The target was a NigD-like C-terminal beta sandwich domain-containing protein: MNKFSLILLLAFIWACTEKQEVPDLKIKTTGVSDYVDLNFSNADSLMNDPVKINTVKVEGDLLIVNLSYGGGCKVHTIDLARVHPWCGTPPLPPPSFEIRHNANNDFCEAWFTETLQFDISRLRESGESPVTFTFSATGYGDEHFQKELSYEFE

The starting design was a 68-residue minibinder: GITVERYTREEVEEEFGVDADRFKYGPYLWVIRDDNGNSAIVGPESEDEDIEEFLEERVEFFIERFAQ

Folding the sequences together gives this model.
């Protein structure tokens, strides 16, 4: 009589649904860009070269970013990316945005500053206002910028 | 309009928060600005660089980068 046995562990099926969506290319309004969705399938599609964030704010439907970077010899691209969790269980994190900088290996010494405008109105799809979100960027010399912001709409 | 202003290394550090040691030559740096809040800080790339020619090249690059 030894039937003290076998805890049946319920196997948690970790259903990580890999979503292969290529972000739609959107025609930007003059001076305003849409953001790119990053998920598990395209996480490495955008470079993450350093950038210094000087200011960031929400005005209306726009995330307005003033930033600086080194260069002067090559074309740079700078995107706002929404990074989606790969596997999520409750509680879900707030929306997370990152600046993604492709310096194209530009080692020139000039120091550029520019203001970029990103349309974040797609956050309205959450249905609730305000939407609190995190904004981050990889800096120089292991520095990391991070700030919580709020998007109000109606 | 484009403006070009001469700065000391100390003035660049105070206004832009950048380490002026990234610029290797000369006591002076130049700040190129447009009317849209874009700027570039540039410095000579050698001790003997012709300043007028170097600035013309940097301003041209700036205009090409930020012209809309």
């Amino acid at each position: 009589m030894n039937k003290f046995s076998l805890i049946l562990l319920l196997a948690f099926i970790w259903a990580c649904t890999e979503k292969q969506e290529v972000p739609d290319l959107k025609i930007k309004t003059t001076g305003v860009s849409d953001y790119v969705d990053l998920n598990f399938s395209n996480a490495d599609s955008l470079m993450n070269d350093p950038v210094k964030i000087n200011t960031v704010k929400v005005e209306g439907d726009l995330l307005i970013v003033n930033l600086s970077y080194g260069g002067g010899c090559k074309v740079h691209t700078i995107d706002l990316a929404r990074v989606h969790p790969w596997c999520g269980t409750p509680p879900l994190p707030p929306p997370s945005f990152e600046i993604r900088h492709n310096a194209n290996n530009d080692f020139c010494e000039a120091w550029f500053t520019e203001t970029l405008q990103f349309d974040i109105s797609r956050l309205r799809e959450s249905g609730e206002s305000p939407v609190t979100f995190t904004f981050s960027a990889t800096g120089y010399g292991d520095e990391h910028f991070q700030k919580e912001l709020s998007y109000e709409f109606e | 309009g484009i403006t070009v202003e001469r700065y000391t290394r100390e003035e660049v550090e105070e206004e832009f928060g950048v380490d002026a040691d990234r610029f290797k030559y000369g006591p002076y740096l130049w700040v190129i600005r447009d009317d849209n809040g874009n700027s570039a800080i540039v410095g000579p790339e050698s001790e003997d660089e012709d300043i007028e020619e170097f600035l013309e090249e940097r301003v041209e690059f700036f205009i090409e980068r930020f012209a809309q």

The site comprised a target strand from A110 to T115, the preceding loop bearing C108 and E109, and a neighbouring stretch from Y69 to H76. The binder's third strand paired with the target strand through backbone hydrogen bonds, from S39 to T113 and from I41 to W111. Binder loop residues covered E109 and W111, while its second helix lay against G72, C73, F112 and E114.

Residues numbered above 68 belong to the target, and lower numbers to the binder unless stated otherwise. All structures and outcomes here came from computational prediction, and none was measured experimentally. Each mutant was built on, and compared with, the incumbent, the best design up to that point.

## Mutant 1

The swaps were R to N at position 22 and I to V at position 41. R22, in a loop, hydrogen-bonded to the E109 backbone and lay against E109 and W111. I41 both paired with and rested on W111.

The predicted effect was negative. The binder shifted, and although V41 kept the strand contacts, N22 only grazed E109. Lost reach at position 22 was a plausible cause, but the swaps were not separated.

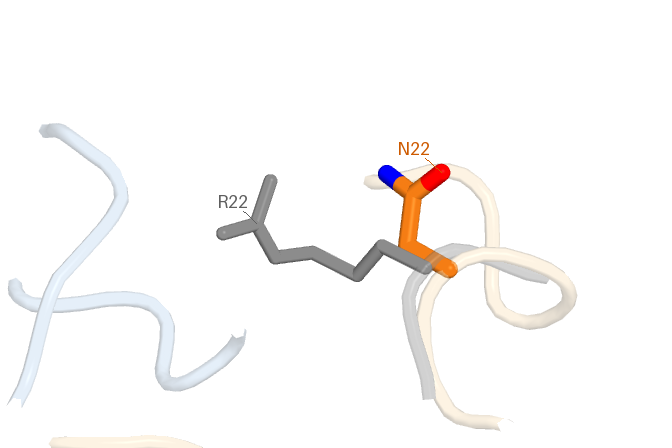
R to N at position 22, with the old binder laid onto the new pose, the old side chain gray and the new orange; target residues, blue elsewhere, are too distant to appear. Dashes in these pictures mark polar contacts in a single prediction; the text goes by what most predictions agree on, which may be fewer bonds.

## Mutant 2

This mutant combined V to F at position 18, F to N at position 23 and A to F at position 40. Loop residues V18 and F23 touched W111 and E109 respectively, and A40, on the pairing strand, touched F112.

The predicted effect was strongly negative, and the binder could not be placed reliably. Crowding by the added rings or loss of the ring at 23 might have been responsible.

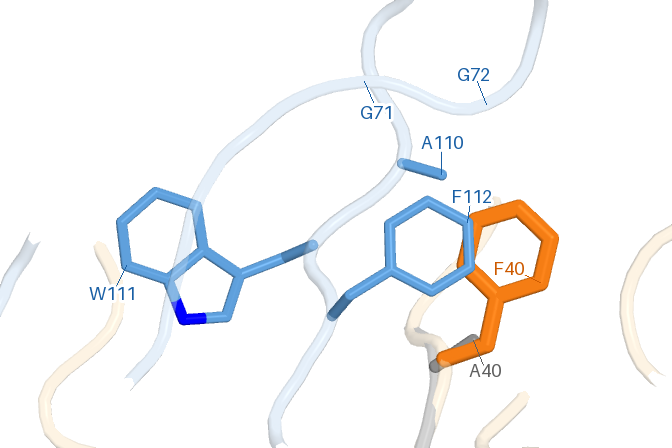
A to F at position 40, laid onto the earlier pose beside target G72, A110, W111 and F112.

## Mutant 3

Two charges were reversed: E to R at position 45, in a loop, and E to K at position 64, in the second helix. Neither glutamate had a lasting target contact.

Here the predicted effect was positive, and the mutant became the incumbent. In an altered pose, R45 lay against E109 and R58 hydrogen-bonded to the G72 backbone, while K64 found no steady partner. Replacing an acid with a base near E109 probably suited the site, though either swap could have contributed.

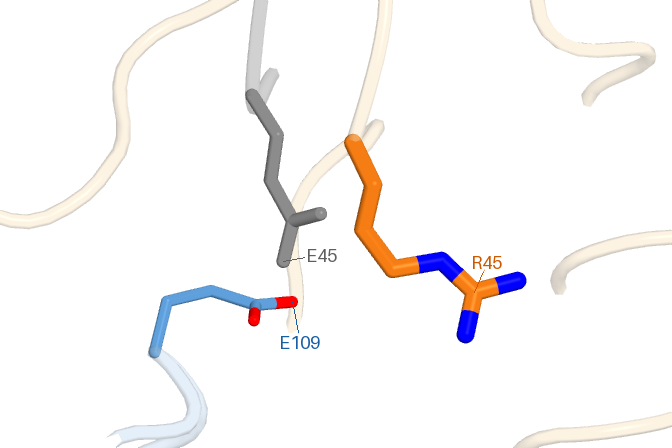
E to R at position 45, with target E109.

## Mutant 4

The swaps were F to L at position 23, F to L at position 61 and Q to R at position 68. F23 touched E109, the helical F61 covered G72, C73 and F112, and the terminal Q68 brushed the target's K28.

A large negative effect was predicted. No dependable pose emerged, so contacts offered no explanation. Leucine may have been a poor substitute for a broad, flat ring at either position.

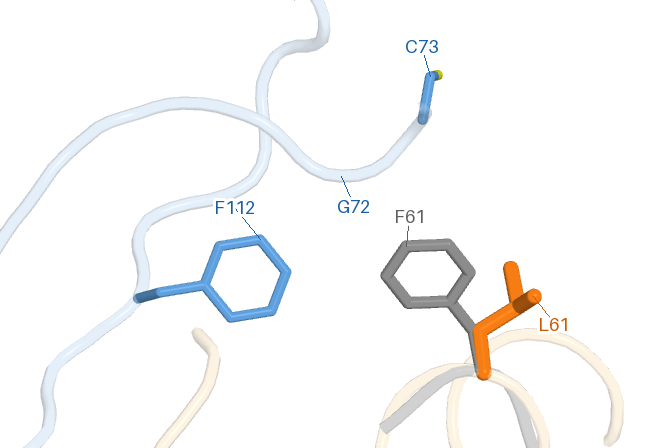
F to L at position 61, laid onto the earlier pose beside target G72, C73 and F112.

## Mutant 5

R to H at position 22 accompanied S to T at position 39. R22 bonded to the E109 backbone and leaned on W111, while S39 paired with T113.

The predicted effect was sharply negative. Both hydrogen bonds survived, but H22 did not pack against W111. That loss may have mattered, as arginine lies well along a tryptophan ring, although a cost from threonine could not be excluded.

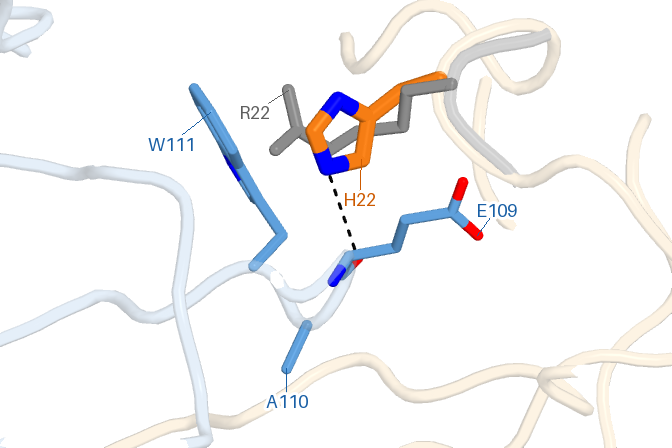
R to H at position 22, with the old binder laid onto the new pose near target E109, A110 and W111.

## Mutant 6

This mutant carried R to L at position 22, F to E at position 23 and F to H at position 66. R22 engaged E109 and W111, F23 touched E109, and the helical F66 rested on F112 and E114.

The predicted effect was heavily negative, with no trustworthy placement of the binder. Leucine's side chain cannot hydrogen-bond and E23 might have repelled E109, but no single cause could be assigned.

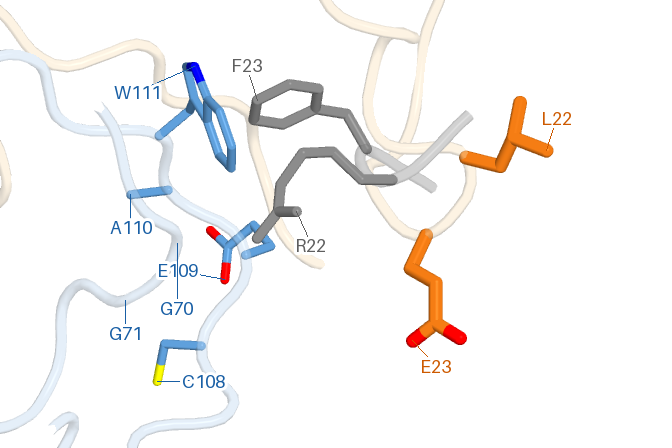
R to L at position 22 and F to E at position 23, laid onto the earlier pose near target C108, E109, A110 and W111.

## Mutant 7

The only swap was R to Q at position 65. From the second helix, R65 packed against and hydrogen-bonded to Y69, and formed a salt bridge with E114.

The predicted effect was neutral. The pose moved, and Q65 retained just the hydrogen bond to Y69, suggesting that the salt bridge was dispensable. The incumbent stayed.

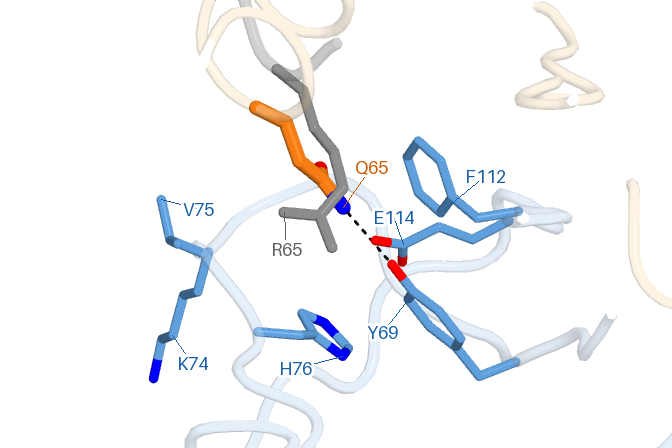
R to Q at position 65, with target Y69, V75, H76 and E114.

## Mutant 8

The swaps were G to Q at position 37, I to L at position 41 and R to T at position 58. G37, in a loop, skimmed the target's N66 and T113 to T115. I41 sat against W111, and the helical R58 bonded to the G72 backbone.

Little net effect was predicted, and the swaps were not kept. In a shifted pose, Q37 made a backbone hydrogen bond to the target's N66, L41 preserved the strand contacts and F16 reached W111. However, T58 lost G72 and F61 left C73, so gains and losses may have cancelled.

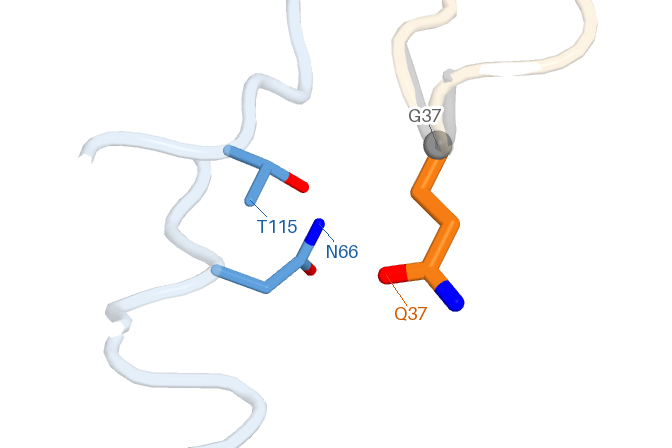
G to Q at position 37, with the old binder laid onto the new pose near target N66 and T115.

## Mutant 9

R to Q at position 65 returned, alongside R to E at position 33 and F to M at position 54. R65 engaged Y69 and E114. Neither R33, in the second strand, nor F54, in the second helix, touched the target consistently.

The predicted effect was positive, making this the incumbent. Q65 kept its bond to Y69, touched V75 and bonded to the H76 backbone. R45 took over the G72 backbone from R58, packed against C108 and formed a salt bridge with E109. Since Q65 alone had been neutral, E33 or M54 probably helped indirectly, although neither gained a steady contact.

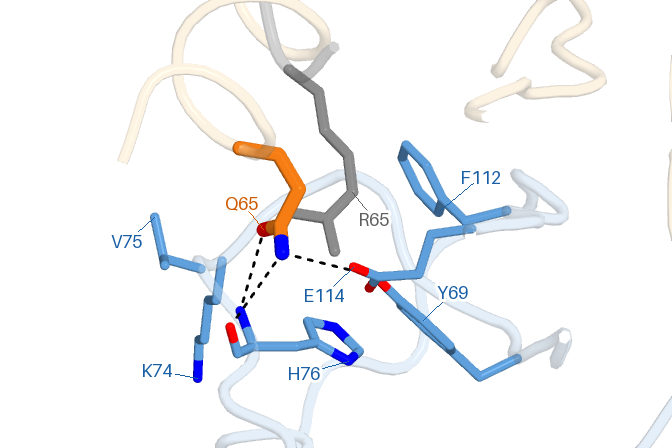
R to Q at position 65, among target Y69, K74, V75, H76 and E114.

## Mutant 10

R to P at position 22 came with G to F at position 37. R22 now bonded to the backbones of E109 and A110 while resting on W111. G37 lightly touched the target's N66 and T113 to T115.

The predicted effect was negative, and large. F37 made a backbone hydrogen bond to T115, but P22 scarcely reached E109, and R45 lost its G72 bond and its packing. Proline cannot donate arginine's hydrogen bonds, and either swap could have distorted its loop by restricting the backbone.

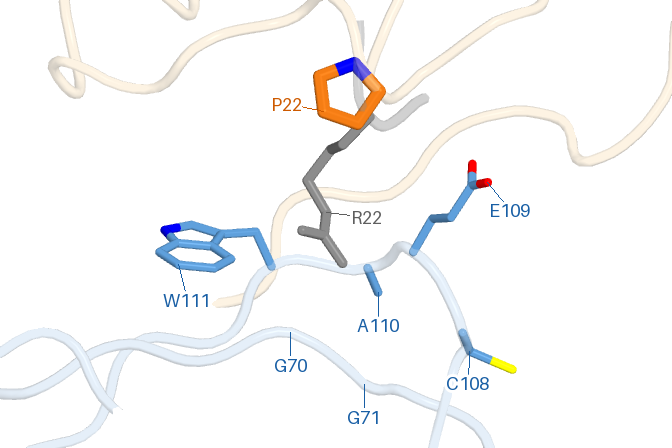
R to P at position 22, with target C108, E109, A110 and W111.

## Mutant 11

The swaps were A to Y at position 40 and F to Y at position 61. Both old residues touched F112, and F61 also covered G72, C73 and K74.

A strongly negative effect was predicted. The binder moved, with Y40 against A110 and F112, while Y61 kept only F112 and R45 lost its G72 bond and packing. Extra bulk around F112 may have pushed the binder off the G72 loop.

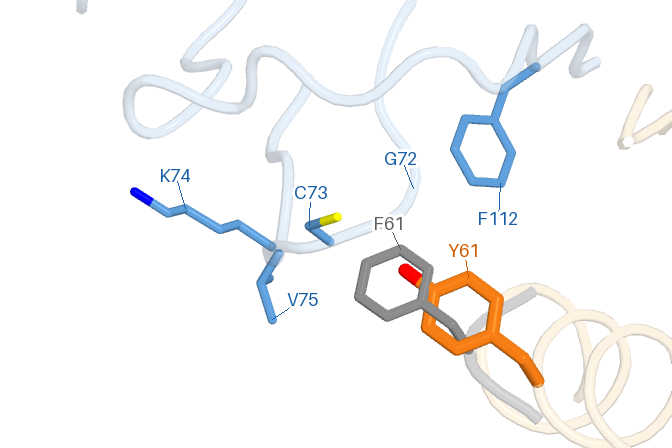
F to Y at position 61, with target G72, C73, K74, V75 and F112.

## Mutant 12

R to V at position 22 was made alone, replacing the side chain that spanned W111 and the backbones of E109 and A110.

Its predicted effect was negative. V22 made only glancing contact with E109, and new contacts from F23 to A110 and G37 to T115 did not compensate. This isolated a contribution from arginine, probably owed to its length and hydrogen-bonding tip.

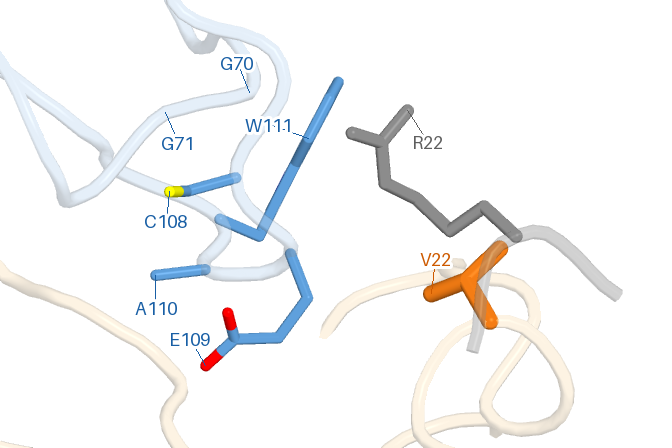
R to V at position 22, with target C108, E109, A110 and W111.

## Mutant 13

F to Y at position 61 was next made by itself, adding a hydroxyl to the ring that covered G72, C73, K74 and F112.

The predicted effect was negligible, and the incumbent remained. Y61 kept that packing and bonded to the K74 backbone, while Q65 lost its bond to Y69. This tolerance implicated Y40, alone or together with Y61, in the result for mutant 11.

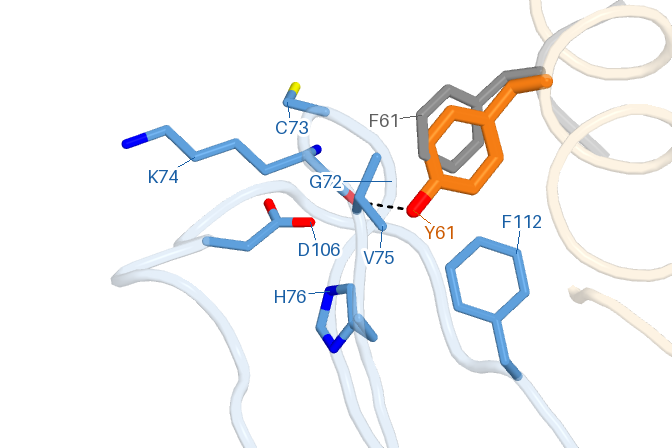
F to Y at position 61, among target G72 to H76, D106 and F112.

## Mutant 14

R to Q at position 22 was paired with F to W at position 66. R22 held E109, A110 and W111, and F66 lay on F112 and E114.

The predicted effect proved strongly negative. Q22 kept only the E109 backbone bond, and W66 exchanged its packing for a hydrogen bond to E114. The pose changed, bringing F62 onto F112 but costing R45 its G72 bond and packing. Either glutamine's shorter reach or tryptophan's bulk could have been responsible.

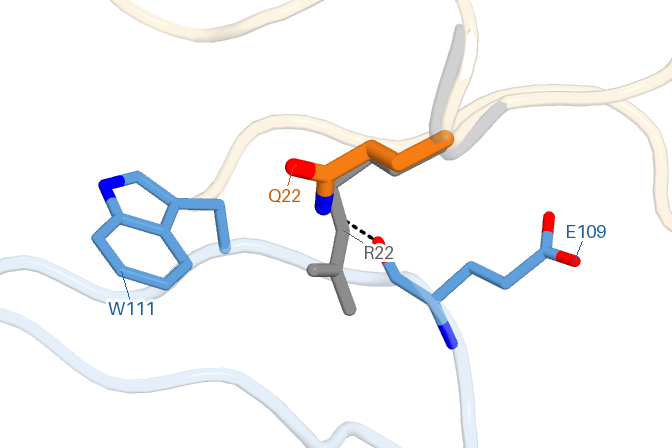
R to Q at position 22, with the old binder laid onto the new pose near target E109 and W111.

## Mutant 15

The swaps were S to L at position 39, which paired with T113, and F to N at position 66, which rested on F112 and E114.

Together they had a large negative predicted effect. L39 kept the pairing and added packing on T113, but N66 of the binder hardly reached E114. N38 also left E114, and R45 lost G72 and C108. A short polar residue at 66 may have left this patch poorly covered, though leucine's part was unresolved.

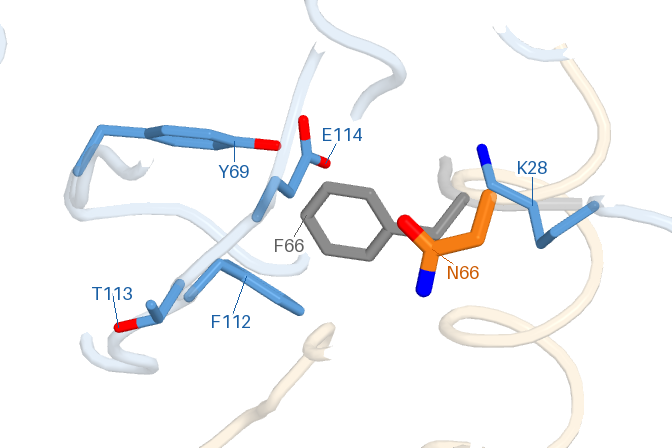
F to N at position 66, with target K28, Y69, F112, T113 and E114.

## Mutant 16

A single swap, F to M at position 66, replaced the ring lying on F112 and E114.

The effect was predicted to be positive, and this mutant took over as incumbent. M66 packed against E114 alone. N38 left E114 and joined G37 in hydrogen-bonding to T115, while F61 extended to V75. A flexible nonpolar chain perhaps let neighbouring parts of the binder settle more closely.

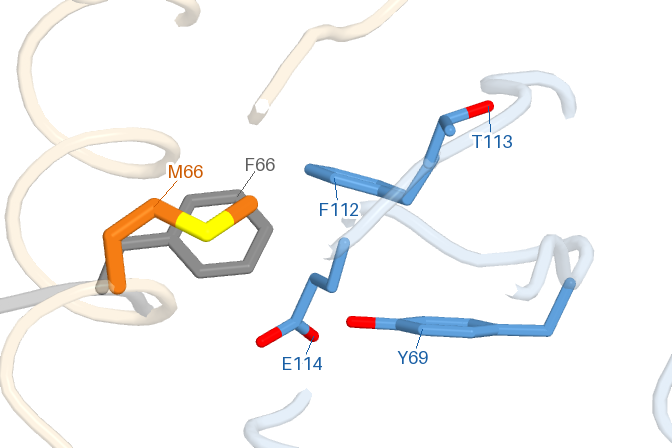
F to M at position 66, with target Y69, F112, T113 and E114.

## Mutant 17

V to A at position 18 was combined with A to F at position 40. V18 touched W111, and A40 touched F112.

The predicted effect was steeply negative. A18 nearly lost W111, while F40 spread over G72, A110 and F112. Despite some new contacts elsewhere, R45 ceded G72 to R58 and lost its salt bridge to E109. Crowding at 40 would fit mutants 2 and 11 as well, but that position was never changed alone.

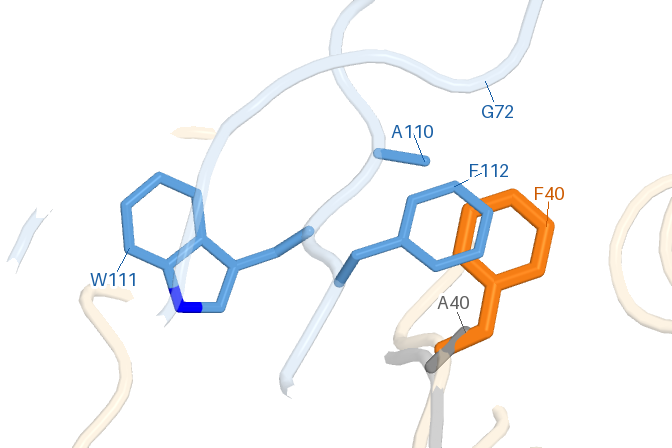
A to F at position 40, with the old binder laid onto the new pose near target G72, A110, W111 and F112.

## Mutant 18

The swap was F to Y at position 62, a residue of the second helix that by now rested on F112.

The predicted effect was essentially neutral, and the swap was not retained. Y62 stayed on F112, and I63 gained contact with the target's I27. The hydroxyl apparently added little to what the ring already supplied.

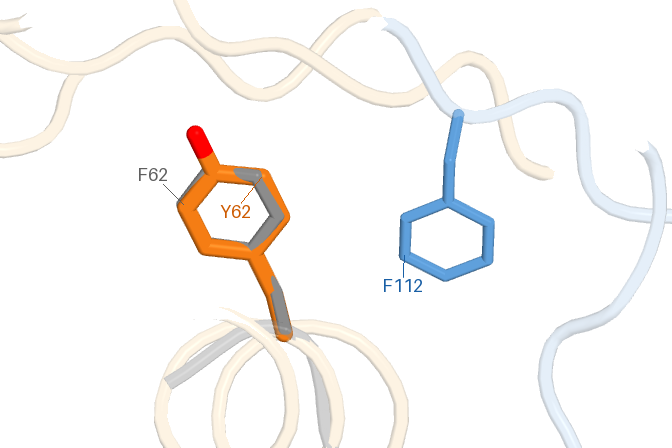
F to Y at position 62, with the old binder laid onto the new pose near target F112.

## The resulting design

The best design overall was mutant 16: GITVERYTREEVEEEFGVDADRFKYGPYLWVIEDDNGNSAIVGPRSEDEDIEEMLEERVEFFIKQMAQ

It carried R to E at position 33, E to R at position 45, F to M at position 54, E to K at position 64, R to Q at position 65 and F to M at position 66. Their combined predicted effect relative to the start was strongly positive, and the interface was modelled with confidence.

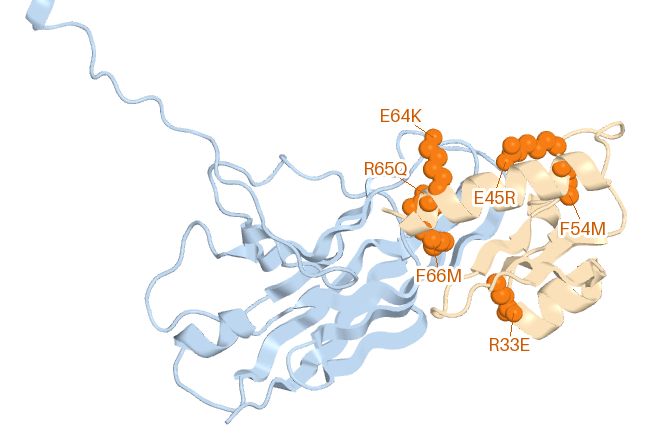
The final complex, with the target pale blue, the binder pale orange and side chains that differ from the start as orange spheres.

## What the target favored

The predictions favored a binder strand paired with W111 and T113 through positions 41 and 39, with a small alanine between them facing F112. Around W111 and E109, the best design kept aliphatic residues at 18 and 41, phenylalanine at 23 and arginine at 22, which spanned both the target's backbone and its tryptophan. A second arginine, at 45, linked G72, C108 and E109, and its contacts eroded in several strongly negative mutants.

On the helix, the predictions accepted phenylalanine or tyrosine at 61 and 62 and a hydrogen-bonding residue, not necessarily charged, at 65. They preferred flexible, nonpolar methionine to phenylalanine at 66. They argued against replacing R22 and, on the evidence of combined swaps only, against aromatic bulk at 40, loss of the rings at 23 and 61, and polar or larger residues at 66.